# Side-chain changes in a nanobody modelled against a YdhG-like protein

The target was a YdhG-like domain-containing protein from Micromonosporaceae, possibly one domain of a longer chain: MTDIDEYIARHLVEPQAAIVQAVRKLMAVNAPDSREVISRGSPAWQGNKLIAIVSRSKTHITLAFARGAEFTDPYGMLEGIGTTTRHVKLKKLSDVDNPVLAEYVRQAVALDKS

The starting binder was a nanobody of 123 residues: QVQLQESGGGLVQPGGSLRLSCAASGDFSRVNSVGWYRQAPGHQRELVAVKNSQGIALYTESVKGRFTISRDNARKMVYLQMNSLKPEDTAVYYCNALQAYYSDDDDGDDDYWGQGTQVTVSS

Modelled complex:
Amino acid sequence: MTDIDEYIARHLVEPQAAIVQAVRKLMAVNAPDSREVISRGSPAWQGNKLIAIVSRSKTHITLAFARGAEFTDPYGMLEGIGTTTRHVKLKKLSDVDNPVLAEYVRQAVALDKS
Amino acid sequence: QVQLQESGGGLVQPGGSLRLSCAASGDFSRVNSVGWYRQAPGHQRELVAVKNSQGIALYTESVKGRFTISRDNARKMVYLQMNSLKPEDTAVYYCNALQAYYSDDDDGDDDYWGQGTQVTVSS
Repeated sequence: MTDIDEYIARHLVEPQAAIVQAVRKLMAVNAPDSREVISRGSPAWQGNKLIAIVSRSKTHITLAFARGAEFTDPYGMLEGIGTTTRHVKLKKLSDVDNPVLAEYVRQAVALDKS
Repeated sequence: QVQLQESGGGLVQPGGSLRLSCAASGDFSRVNSVGWYRQAPGHQRELVAVKNSQGIALYTESVKGRFTISRDNARKMVYLQMNSLKPEDTAVYYCNALQAYYSDDDDGDDDYWGQGTQVTVSS
């Protein structure tokens, strides 16, 4: 049992639990060198620095990229007004299947390595 | 708000069984998960079992196959059936409820805890 398994069991119900499990798979495939952690009470992925973190809200799961402001984003899916962080909102399981998310993860990994 | 009251602890011999009960009052309909934790003297409180509102349960490895968490929504009760008890199960057992809080600007969770019930496994 991992800390993220405990988080999901305690804090989430469907569909949010399934969405977070799908994000774990997305990260395992596209950021295989990253480590799953709990950061500030939420599931997160750590490379050399923090790569991504999820959070729960009323209607969705937010997947936030710590350096998302540095992404090349011709797709227009990134939201946020912070200096460095950008996010996407995931309202249903199929939203995680969008191939744009895999591209964002690859950019996050490339930035973390630079 | 949720109030929790545990019962059913006591002294039992190794290999024995015990059933803990937790009576909930207040707004139980908003509870995301219920759980049991335990704390032995000199140790940190540890998760034993958790069950979400959709019926999915998770157990710590040392109790898998021996303990079962269950929930009776009609009676607002949470149970922990403990079988094949070992001396290392000796602890104070706490009932927990996690209530999700959603707002326009912030989401969070409120933990509610019972006062605990002692389980002692010894010959």

The site comprised the target's N-terminal helix around Ala9, Arg10 and His11, the loop from Leu12 to Glu14, the start of the next helix, and a strand and loop from Arg56 to Thr59. In the starting complex, the binder's Ser33, Tyr37, Asn96 and Asp111 converged on target Arg10. CDR2 lay along the helix and loop, while CDR3 reached across to target Arg56, Ser57 and Lys58.

All structures and binding changes described here came from computation, not from experiment. Numbering is sequential along each chain rather than by an antibody scheme. Every change was made in the binder, and each mutant was built on and compared with the running best.

## Gln54Leu/Ala100Val/Asp107Pro

Gln54 in CDR2 lay against target Val13 and Glu14 and hydrogen-bonded to the Glu14 backbone. In CDR3, Ala100 grazed target Arg56, and Asp107 grazed Arg56 and Ser57. Predicted binding was much stronger, and this mutant became the running best.

Leu54 kept contact with target Glu14 without the hydrogen bond, Val100 met target His11, and Pro107 rested on target Arg56. The binder's Tyr102 also gained a hydrogen bond to target Gln16. Added nonpolar contact and a stiffer CDR3 may both have contributed.

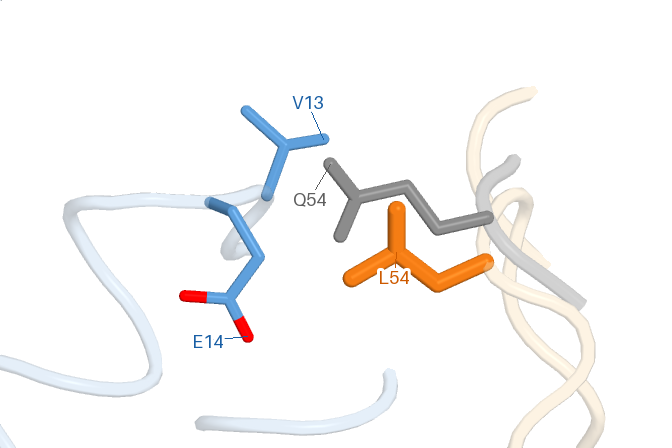
Gln54Leu beside target Val13 and Glu14, with the old side chain in gray, the new one in orange and target residues in blue. Each close-up shows one of several predicted models, with close polar atoms joined by dashes; only those that persist from model to model count as bonds in the text.

## Ser33Asn/Val50Ile/Leu54Pro/Asp105Thr

Ser33 in CDR1 touched target Arg10 and hydrogen-bonded to its backbone. Val50 contacted target Ala9, Leu54 contacted Glu14, and Asp105 skimmed the stretch from Ser57 to His60. The modelled interface deteriorated sharply, leaving no reliable pose. Larger side chains may have crowded the helix, or proline may have distorted CDR2.

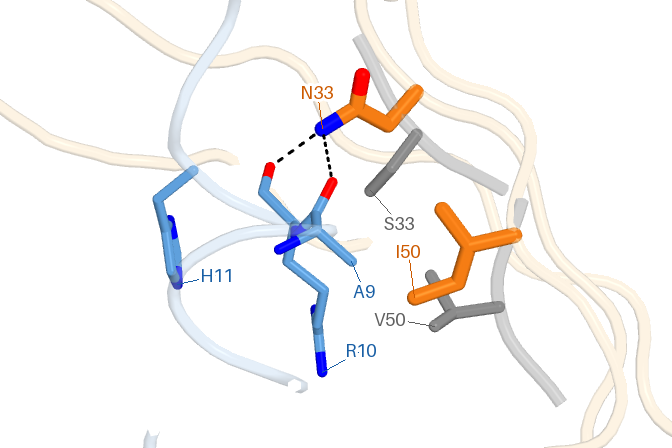
Ser33Asn and Val50Ile near target Ala9, Arg10 and His11.

## Ser33Tyr/Asn52Phe/Tyr102His/Asp105Gln

Ser33 held target Arg10, while Asn52 brushed Ala9 and Leu12. Tyr102 bonded to target Gln16 and lay on Ser57 and Lys58, with Asp105 loosely alongside. The combination was predicted to be strongly deleterious, and the binder could not be placed with confidence. Two aromatic rings may not have fitted beside the helix, and histidine lacks tyrosine's reach.

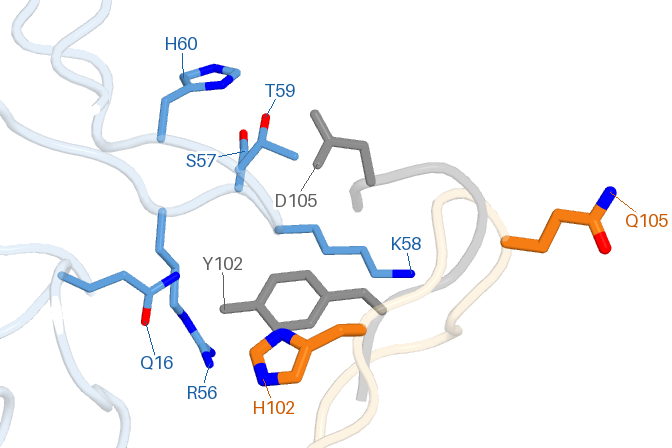
Tyr102His and Asp105Gln, laid onto the earlier design's pose, with target Gln16 and Arg56 to His60.

## Leu58Ile/Asn96Asp/Asp109Tyr

Leu58 covered target Met1, Asp5 and Ala9, and Asn96 hydrogen-bonded to Arg10. Asp109 formed a hydrogen bond with target His11 and a salt bridge with Arg56. These changes were expected to hurt considerably, and no dependable complex emerged. Tyrosine cannot form that salt bridge, which offers one possible explanation.

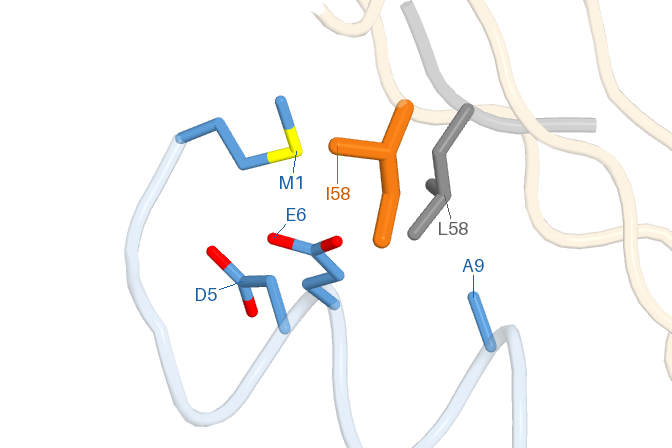
Leu58Ile beside target Met1, Asp5, Glu6 and Ala9.

## Asn32Phe/Asp104Gly/Asp111Glu

Asn32 in CDR1 now hydrogen-bonded to the backbone of target Arg10. Asp104 had no stable partner, and Asp111 formed a salt bridge with Arg10. The modelled interface improved, and all three changes were carried forward.

Phe32 spread across target Arg10, His11, Leu12 and Val13, Gly104 came close to Lys58, and Glu111 preserved the salt bridge. The binder's Leu98 lost its packing against target Arg10, as did Asp109 against His11. Covering the partly nonpolar end of the helix with a ring plausibly outweighed the lost hydrogen bond, although that change was not tested alone.

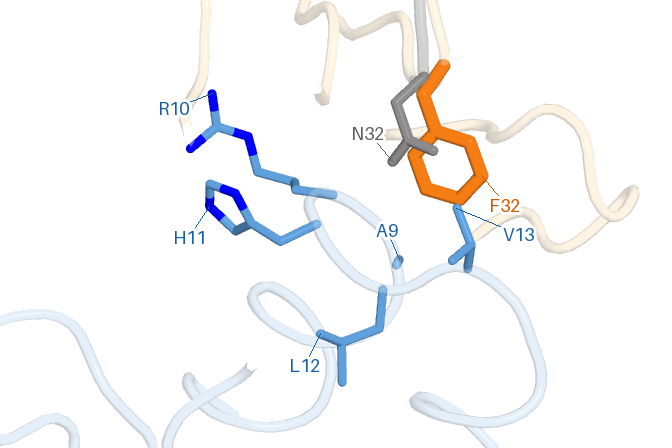
Asn32Phe against target Ala9 to Val13.

## Tyr59His/Leu98Val/Val100Ser

Tyr59 only grazed target Met1, whereas Leu98 and Val100 both pressed on His11. Predicted binding was much weaker. His59 remained peripheral, and Val98 and Ser100 made only glancing contact with target His11, although the binder's Asp109 regained its packing there. The smaller side chains probably left that histidine poorly covered.

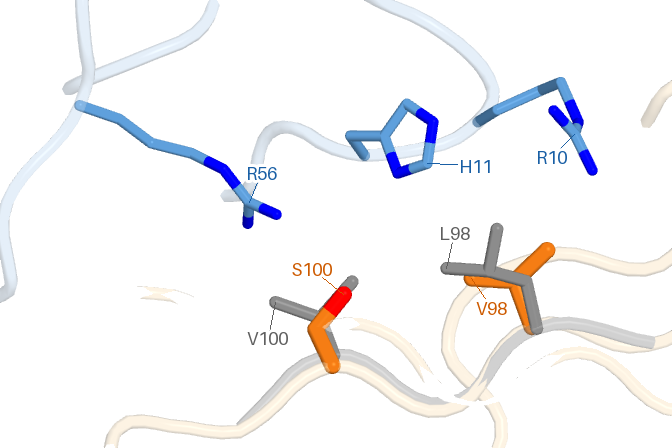
Val100Ser and Leu98Val near target Arg10, His11 and Arg56.

## Phe32Asn/Leu58Ile/Tyr102Met

Phe32 covered target Arg10 to Val13, Leu58 sat on Met1, Asp5 and Ala9, and Tyr102 linked Gln16 to Ser57 and Lys58. The mutant was predicted to be highly deleterious, and its position on the target was uncertain. Removing both rings probably weakened two separate parts of the interface.

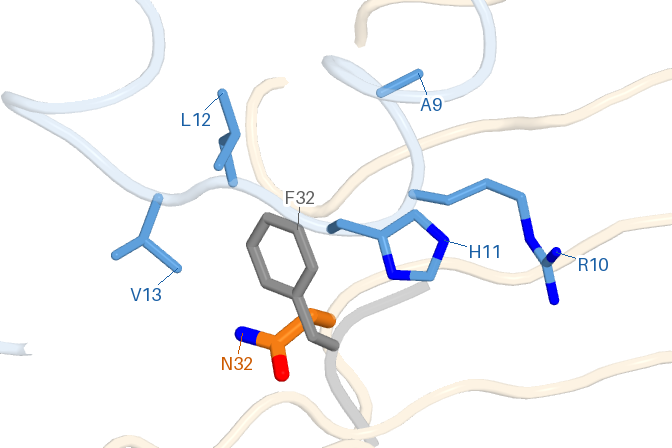
Phe32Asn beside target Ala9 to Val13.

## Ile56Thr/Ala57Thr/Gln99Glu/Gly108Asp

The binder's Ile56, Ala57 and Gln99 had no persistent contact with the target, and Gly108 just reached target Arg56. The set was predicted to be beneficial, and this mutant became the running best.

Of the new residues, only Thr56 touched the target, lightly, at Ala9. The binder's Tyr102 gained contact with target Arg56, while Phe32 and Leu98 lost their packing against His11. These contacts do not clearly explain the gain, though extra negative charge may have suited the basic site.

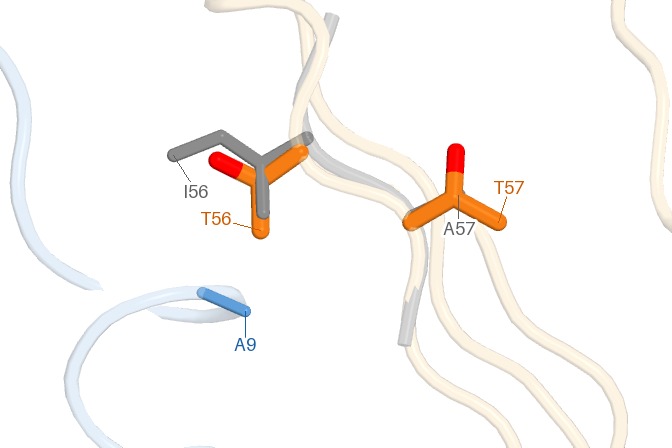
Ile56Thr and Ala57Thr near target Ala9.

## Ser33Phe/Leu54Ile/Tyr102Leu

Ser33 bonded to the target Arg10 backbone, Leu54 lay on Val13 and Glu14, and Tyr102 spanned Gln16 and Arg56 to Lys58. Predicted binding fell steeply, with no trustworthy pose. Phenylalanine was perhaps too large for the serine's place, and leucine could not supply the tyrosine's hydrogen bond.

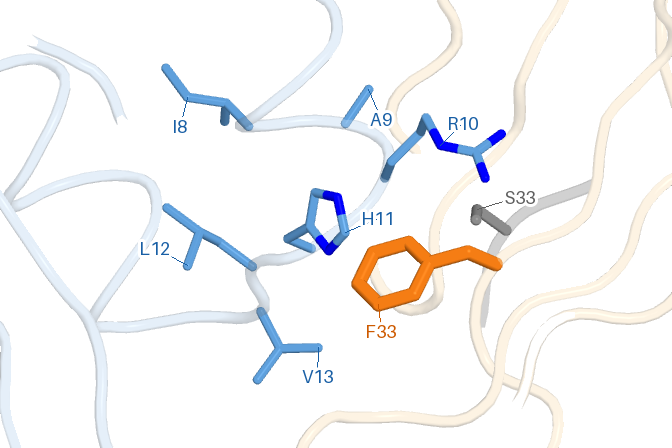
Ser33Phe beside target Ile8 to Val13.

## Phe32Val/Val100Met/Tyr102Glu/Asp109Trp

Phe32 contacted target Arg10, Leu12 and Val13, and Val100 contacted His11. Tyr102 and Asp109 shared target Arg56 and hydrogen-bonded to Gln16 and His11, respectively. The changes were expected to hurt badly, and the binding mode was unresolved. Moving the acid to position 102 and the ring to 109 may have mismatched both.

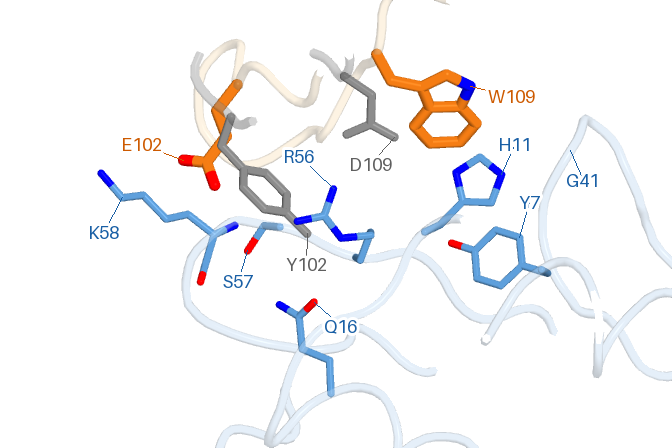
Tyr102Glu and Asp109Trp among target residues including His11, Gln16 and Arg56 to Lys58.

## Phe32Asn/Leu54Gln/Thr57Ser/Gly104Asp

Phe32 and Leu54 both touched target Val13, and they also reached Arg10 and Leu12, and Glu14, respectively. Thr57 was free of the target, and Gly104 grazed Lys58. Three of the changes restored starting residues. The modelled interface deteriorated markedly.

Asn32 and Gln54 recovered hydrogen bonds to the backbones of target Arg10 and Glu14, while Ser57 and Asp104 made no lasting contact. The binder's Asp105 lost a backbone hydrogen bond to target Lys58, and Pro107 left Arg56. This suggests that the recovered bonds were a poor exchange for nonpolar packing and a well-seated CDR3.

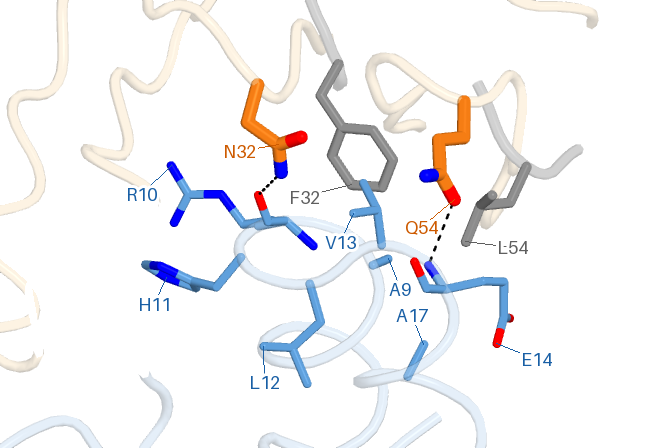
Phe32Asn and Leu54Gln along target Ala9 to Glu14 and Ala17.

## Leu54Arg/Leu58Met/Tyr102Gln

Leu54 rested on target Val13 and Glu14, Leu58 on Met1, Asp5 and Ala9, and Tyr102 on Arg56 to Lys58 with its bond to Gln16. Predicted binding was far weaker.

Arg54 kept the leucine's partners, reached target Ala17 and hydrogen-bonded to the backbones of Ile8 and Leu12. Met58 also kept its predecessor's partners. Gln102, however, only brushed target Lys58, the binder's Asp105 lost its backbone bond there, and Val50 left target Ala9. Loss of the tyrosine was the likeliest cause, apparently outweighing the arginine's new contacts.

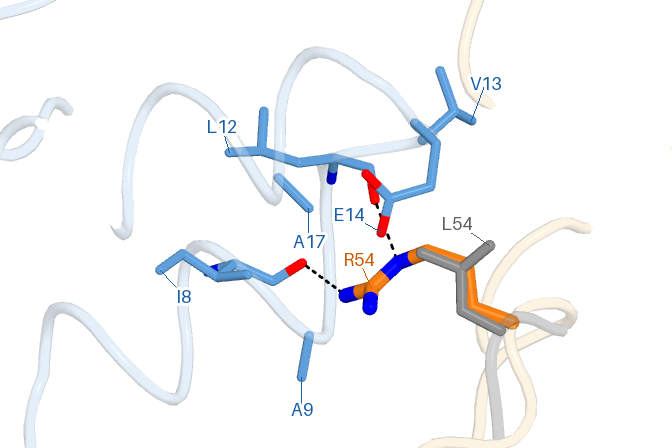
Leu54Arg with target Ile8, Ala9, Leu12 to Glu14 and Ala17.

## Phe32Trp/Ser33Glu/Tyr59Phe/Leu98Thr

Phe32, Ser33 and Leu98 all contacted target Arg10, while Tyr59 skimmed Met1. This mutant was predicted to be severely deleterious and had no well-defined pose. Glutamate might seem a natural partner for arginine, but it cannot donate the hydrogen bond that a serine hydroxyl can, and two larger residues may have crowded CDR1.

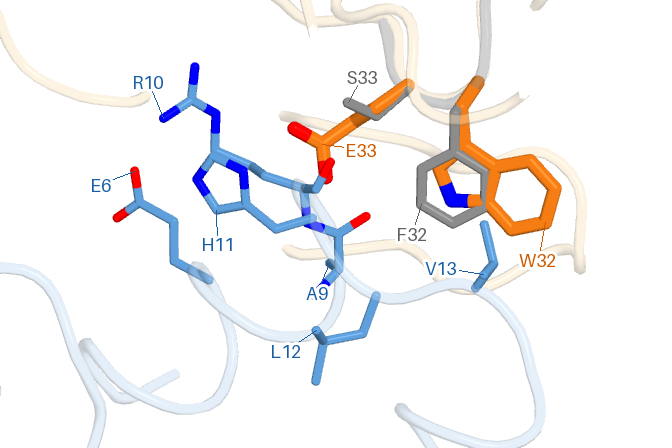
Ser33Glu and Phe32Trp, laid onto the earlier design's pose, near target Glu6 and Ala9 to Val13.

## Leu58Val/Leu98Gly/Asp105Asn/Pro107His

Leu58 covered target Met1, Asp5 and Ala9, Leu98 touched Arg10, and Pro107 touched Arg56. Asp105 lay on target Ser57 and bonded backbone to backbone with Lys58. The modelled interface deteriorated greatly.

Val58 no longer reached target Ala9, Gly98 had no stable contact, and Asn105 only skimmed the target, although His107 stayed on Arg56. The binder's Ser33 lost its hydrogen bond, and Tyr102 lost target Arg56. Shortening both leucines probably loosened the fit along the helix.

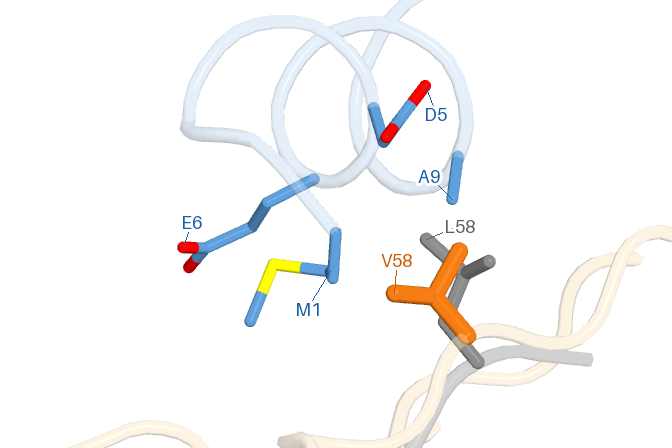
Leu58Val beside target Met1, Asp5, Glu6 and Ala9.

## Phe32Leu/Ser33Lys/Gly104Ile/Asp105Asn

Phe32 and Ser33 met target Arg10, while Gly104 and Asp105 lay by Lys58. The changes were expected to hurt substantially, and no placement was convincing. Lysine would bring positive charge next to target Arg10, and isoleucine may have restricted the CDR3 backbone.

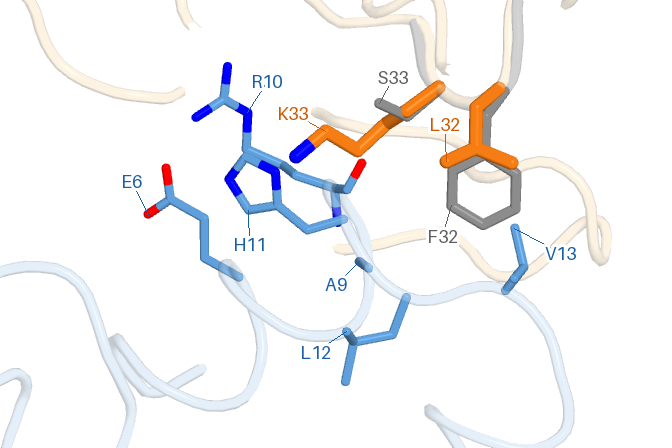
Phe32Leu and Ser33Lys, laid onto the earlier design's pose, near target Glu6 and Ala9 to Val13.

## Phe32Arg/Tyr59Gly/Tyr102Asp

Phe32 covered target Arg10, Leu12 and Val13, Tyr59 grazed Met1, and Tyr102 joined Gln16 to the Arg56 strand. Predicted binding dropped sharply, and the complex was too uncertain to interpret. Charged residues were presumably poor substitutes for the two contacting rings.

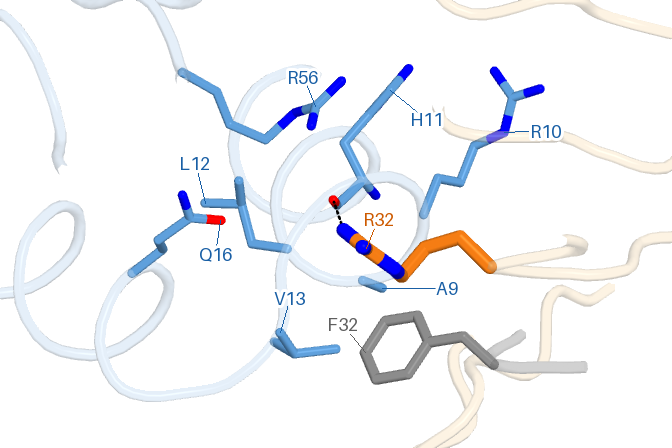
Phe32Arg near target Ala9 to Val13, Gln16 and Arg56.

## Phe32Trp/Thr56Met/Tyr102Gly/Gly104Leu

Phe32 sat at the end of the target helix, and Thr56 brushed Ala9. Tyr102 spanned target Gln16 and Arg56 to Lys58, with Gly104 near Lys58. The combination was predicted to be very deleterious, and the binder found no reliable position. Removing the tyrosine side chain could have been enough, so tryptophan's own effect remained unclear.

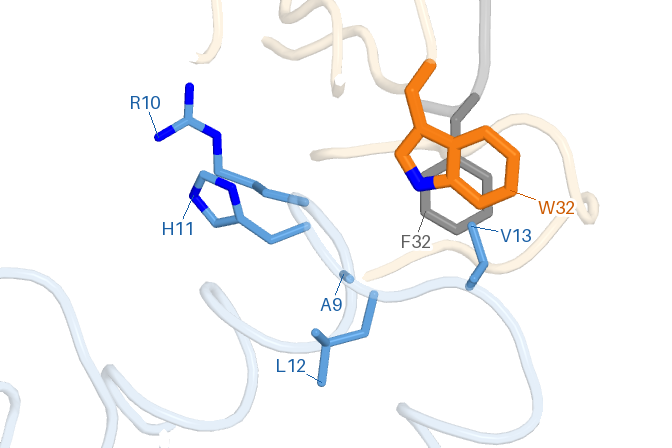
Phe32Trp beside target Ala9 to Val13.

## Asn96Asp/Asp109Tyr/Glu111Trp

Asn96 now only grazed target Arg10. Asp109 paired with target His11 and Arg56, and Glu111 with Arg10. Predicted binding was much weaker, without a credible pose. Aromatic residues replaced both salt-bridging acids, and the new aspartate apparently could not compensate.

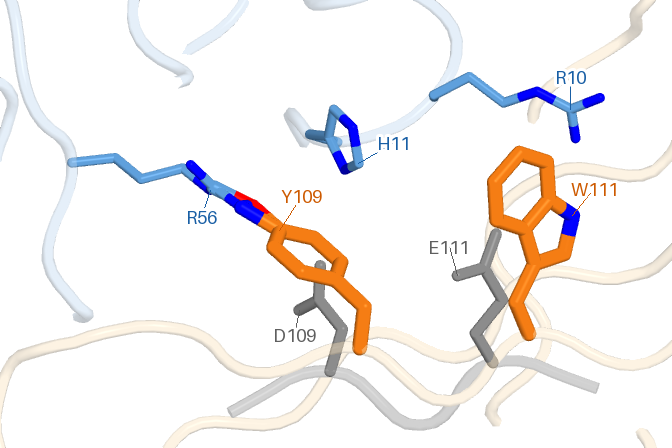
Asp109Tyr and Glu111Trp near target Arg10, His11 and Arg56.

## Asn52Leu/Leu54Pro/Leu98Ile/Tyr102Ile

Asn52 now hydrogen-bonded to the target Ala9 backbone. Leu54 touched target Val13 and Glu14, Leu98 touched Arg10, and Tyr102 held Gln16 and Arg56 to Lys58. The modelled interface deteriorated severely, and its geometry could not be established. The loss of hydrogen-bonding groups at positions 52 and 102 may have contributed, as may proline in CDR2.

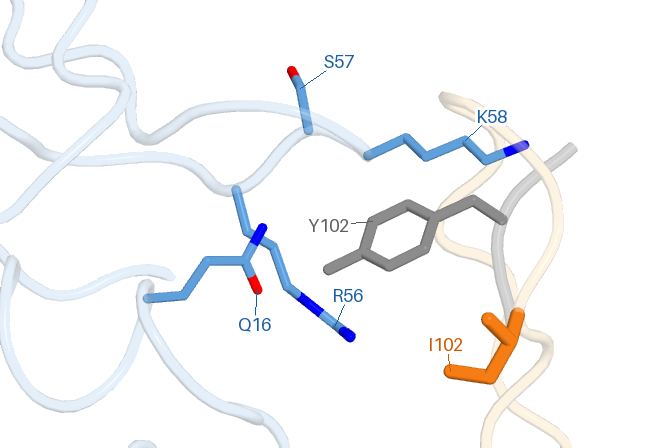
Tyr102Ile, laid onto the earlier design's pose, with target Gln16 and Arg56 to Lys58.

## The resulting design and the preferences of the site

The best design overall combined Gln54Leu/Ala100Val/Asp107Pro, Asn32Phe/Asp104Gly/Asp111Glu and Ile56Thr/Ala57Thr/Gln99Glu/Gly108Asp. Its interface was modelled with confidence, and its predicted binding was far stronger than that of the starting nanobody.

Its sequence was: QVQLQESGGGLVQPGGSLRLSCAASGDFSRVFSVGWYRQAPGHQRELVAVKNSLGTTLYTESVKGRFTISRDNARKMVYLQMNSLKPEDTAVYYCNALEVYYSGDDPDDDEYWGQGTQVTVSS

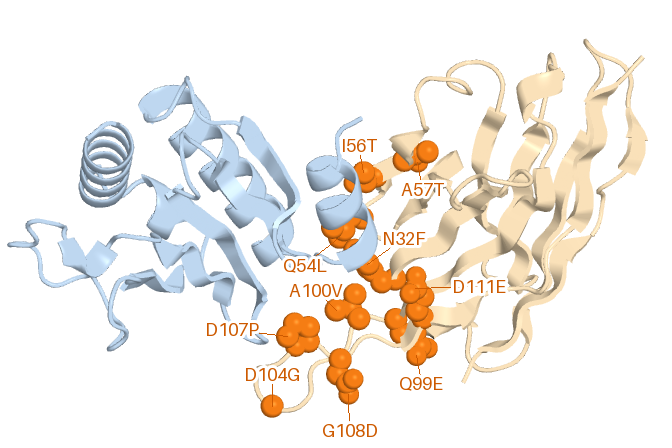
The whole final complex, with the target in pale blue, the binder in pale orange and the side chains that differ from the start as orange spheres.

Because changes always came in groups, the preferences at single positions are inferences. The predictions favored a binder that surrounded target Arg10 with a small hydrogen-bonding Ser33, the framework Tyr37 and an acid at position 111, and that offered Asp109 to target His11 and Arg56. They favored nonpolar cover along the helix and loop, from the binder's Phe32, Leu47, Val50, Leu54, Leu58, Leu98 and Val100, with Asn52 bonding to the target Ala9 backbone. At the other edge, they favored Tyr102 linking target Gln16 to Arg56, Ser57 and Lys58, supported by the binder's Asp105 and Pro107.

Every mutant that enlarged Ser33, replaced Phe32 or Tyr102, or put a ring in place of Asp109 was predicted to bind much more weakly. The predictions also disfavored shortening the nonpolar residues at binder positions 58, 98 and 100, and giving up packing in exchange for hydrogen bonds to the target backbone.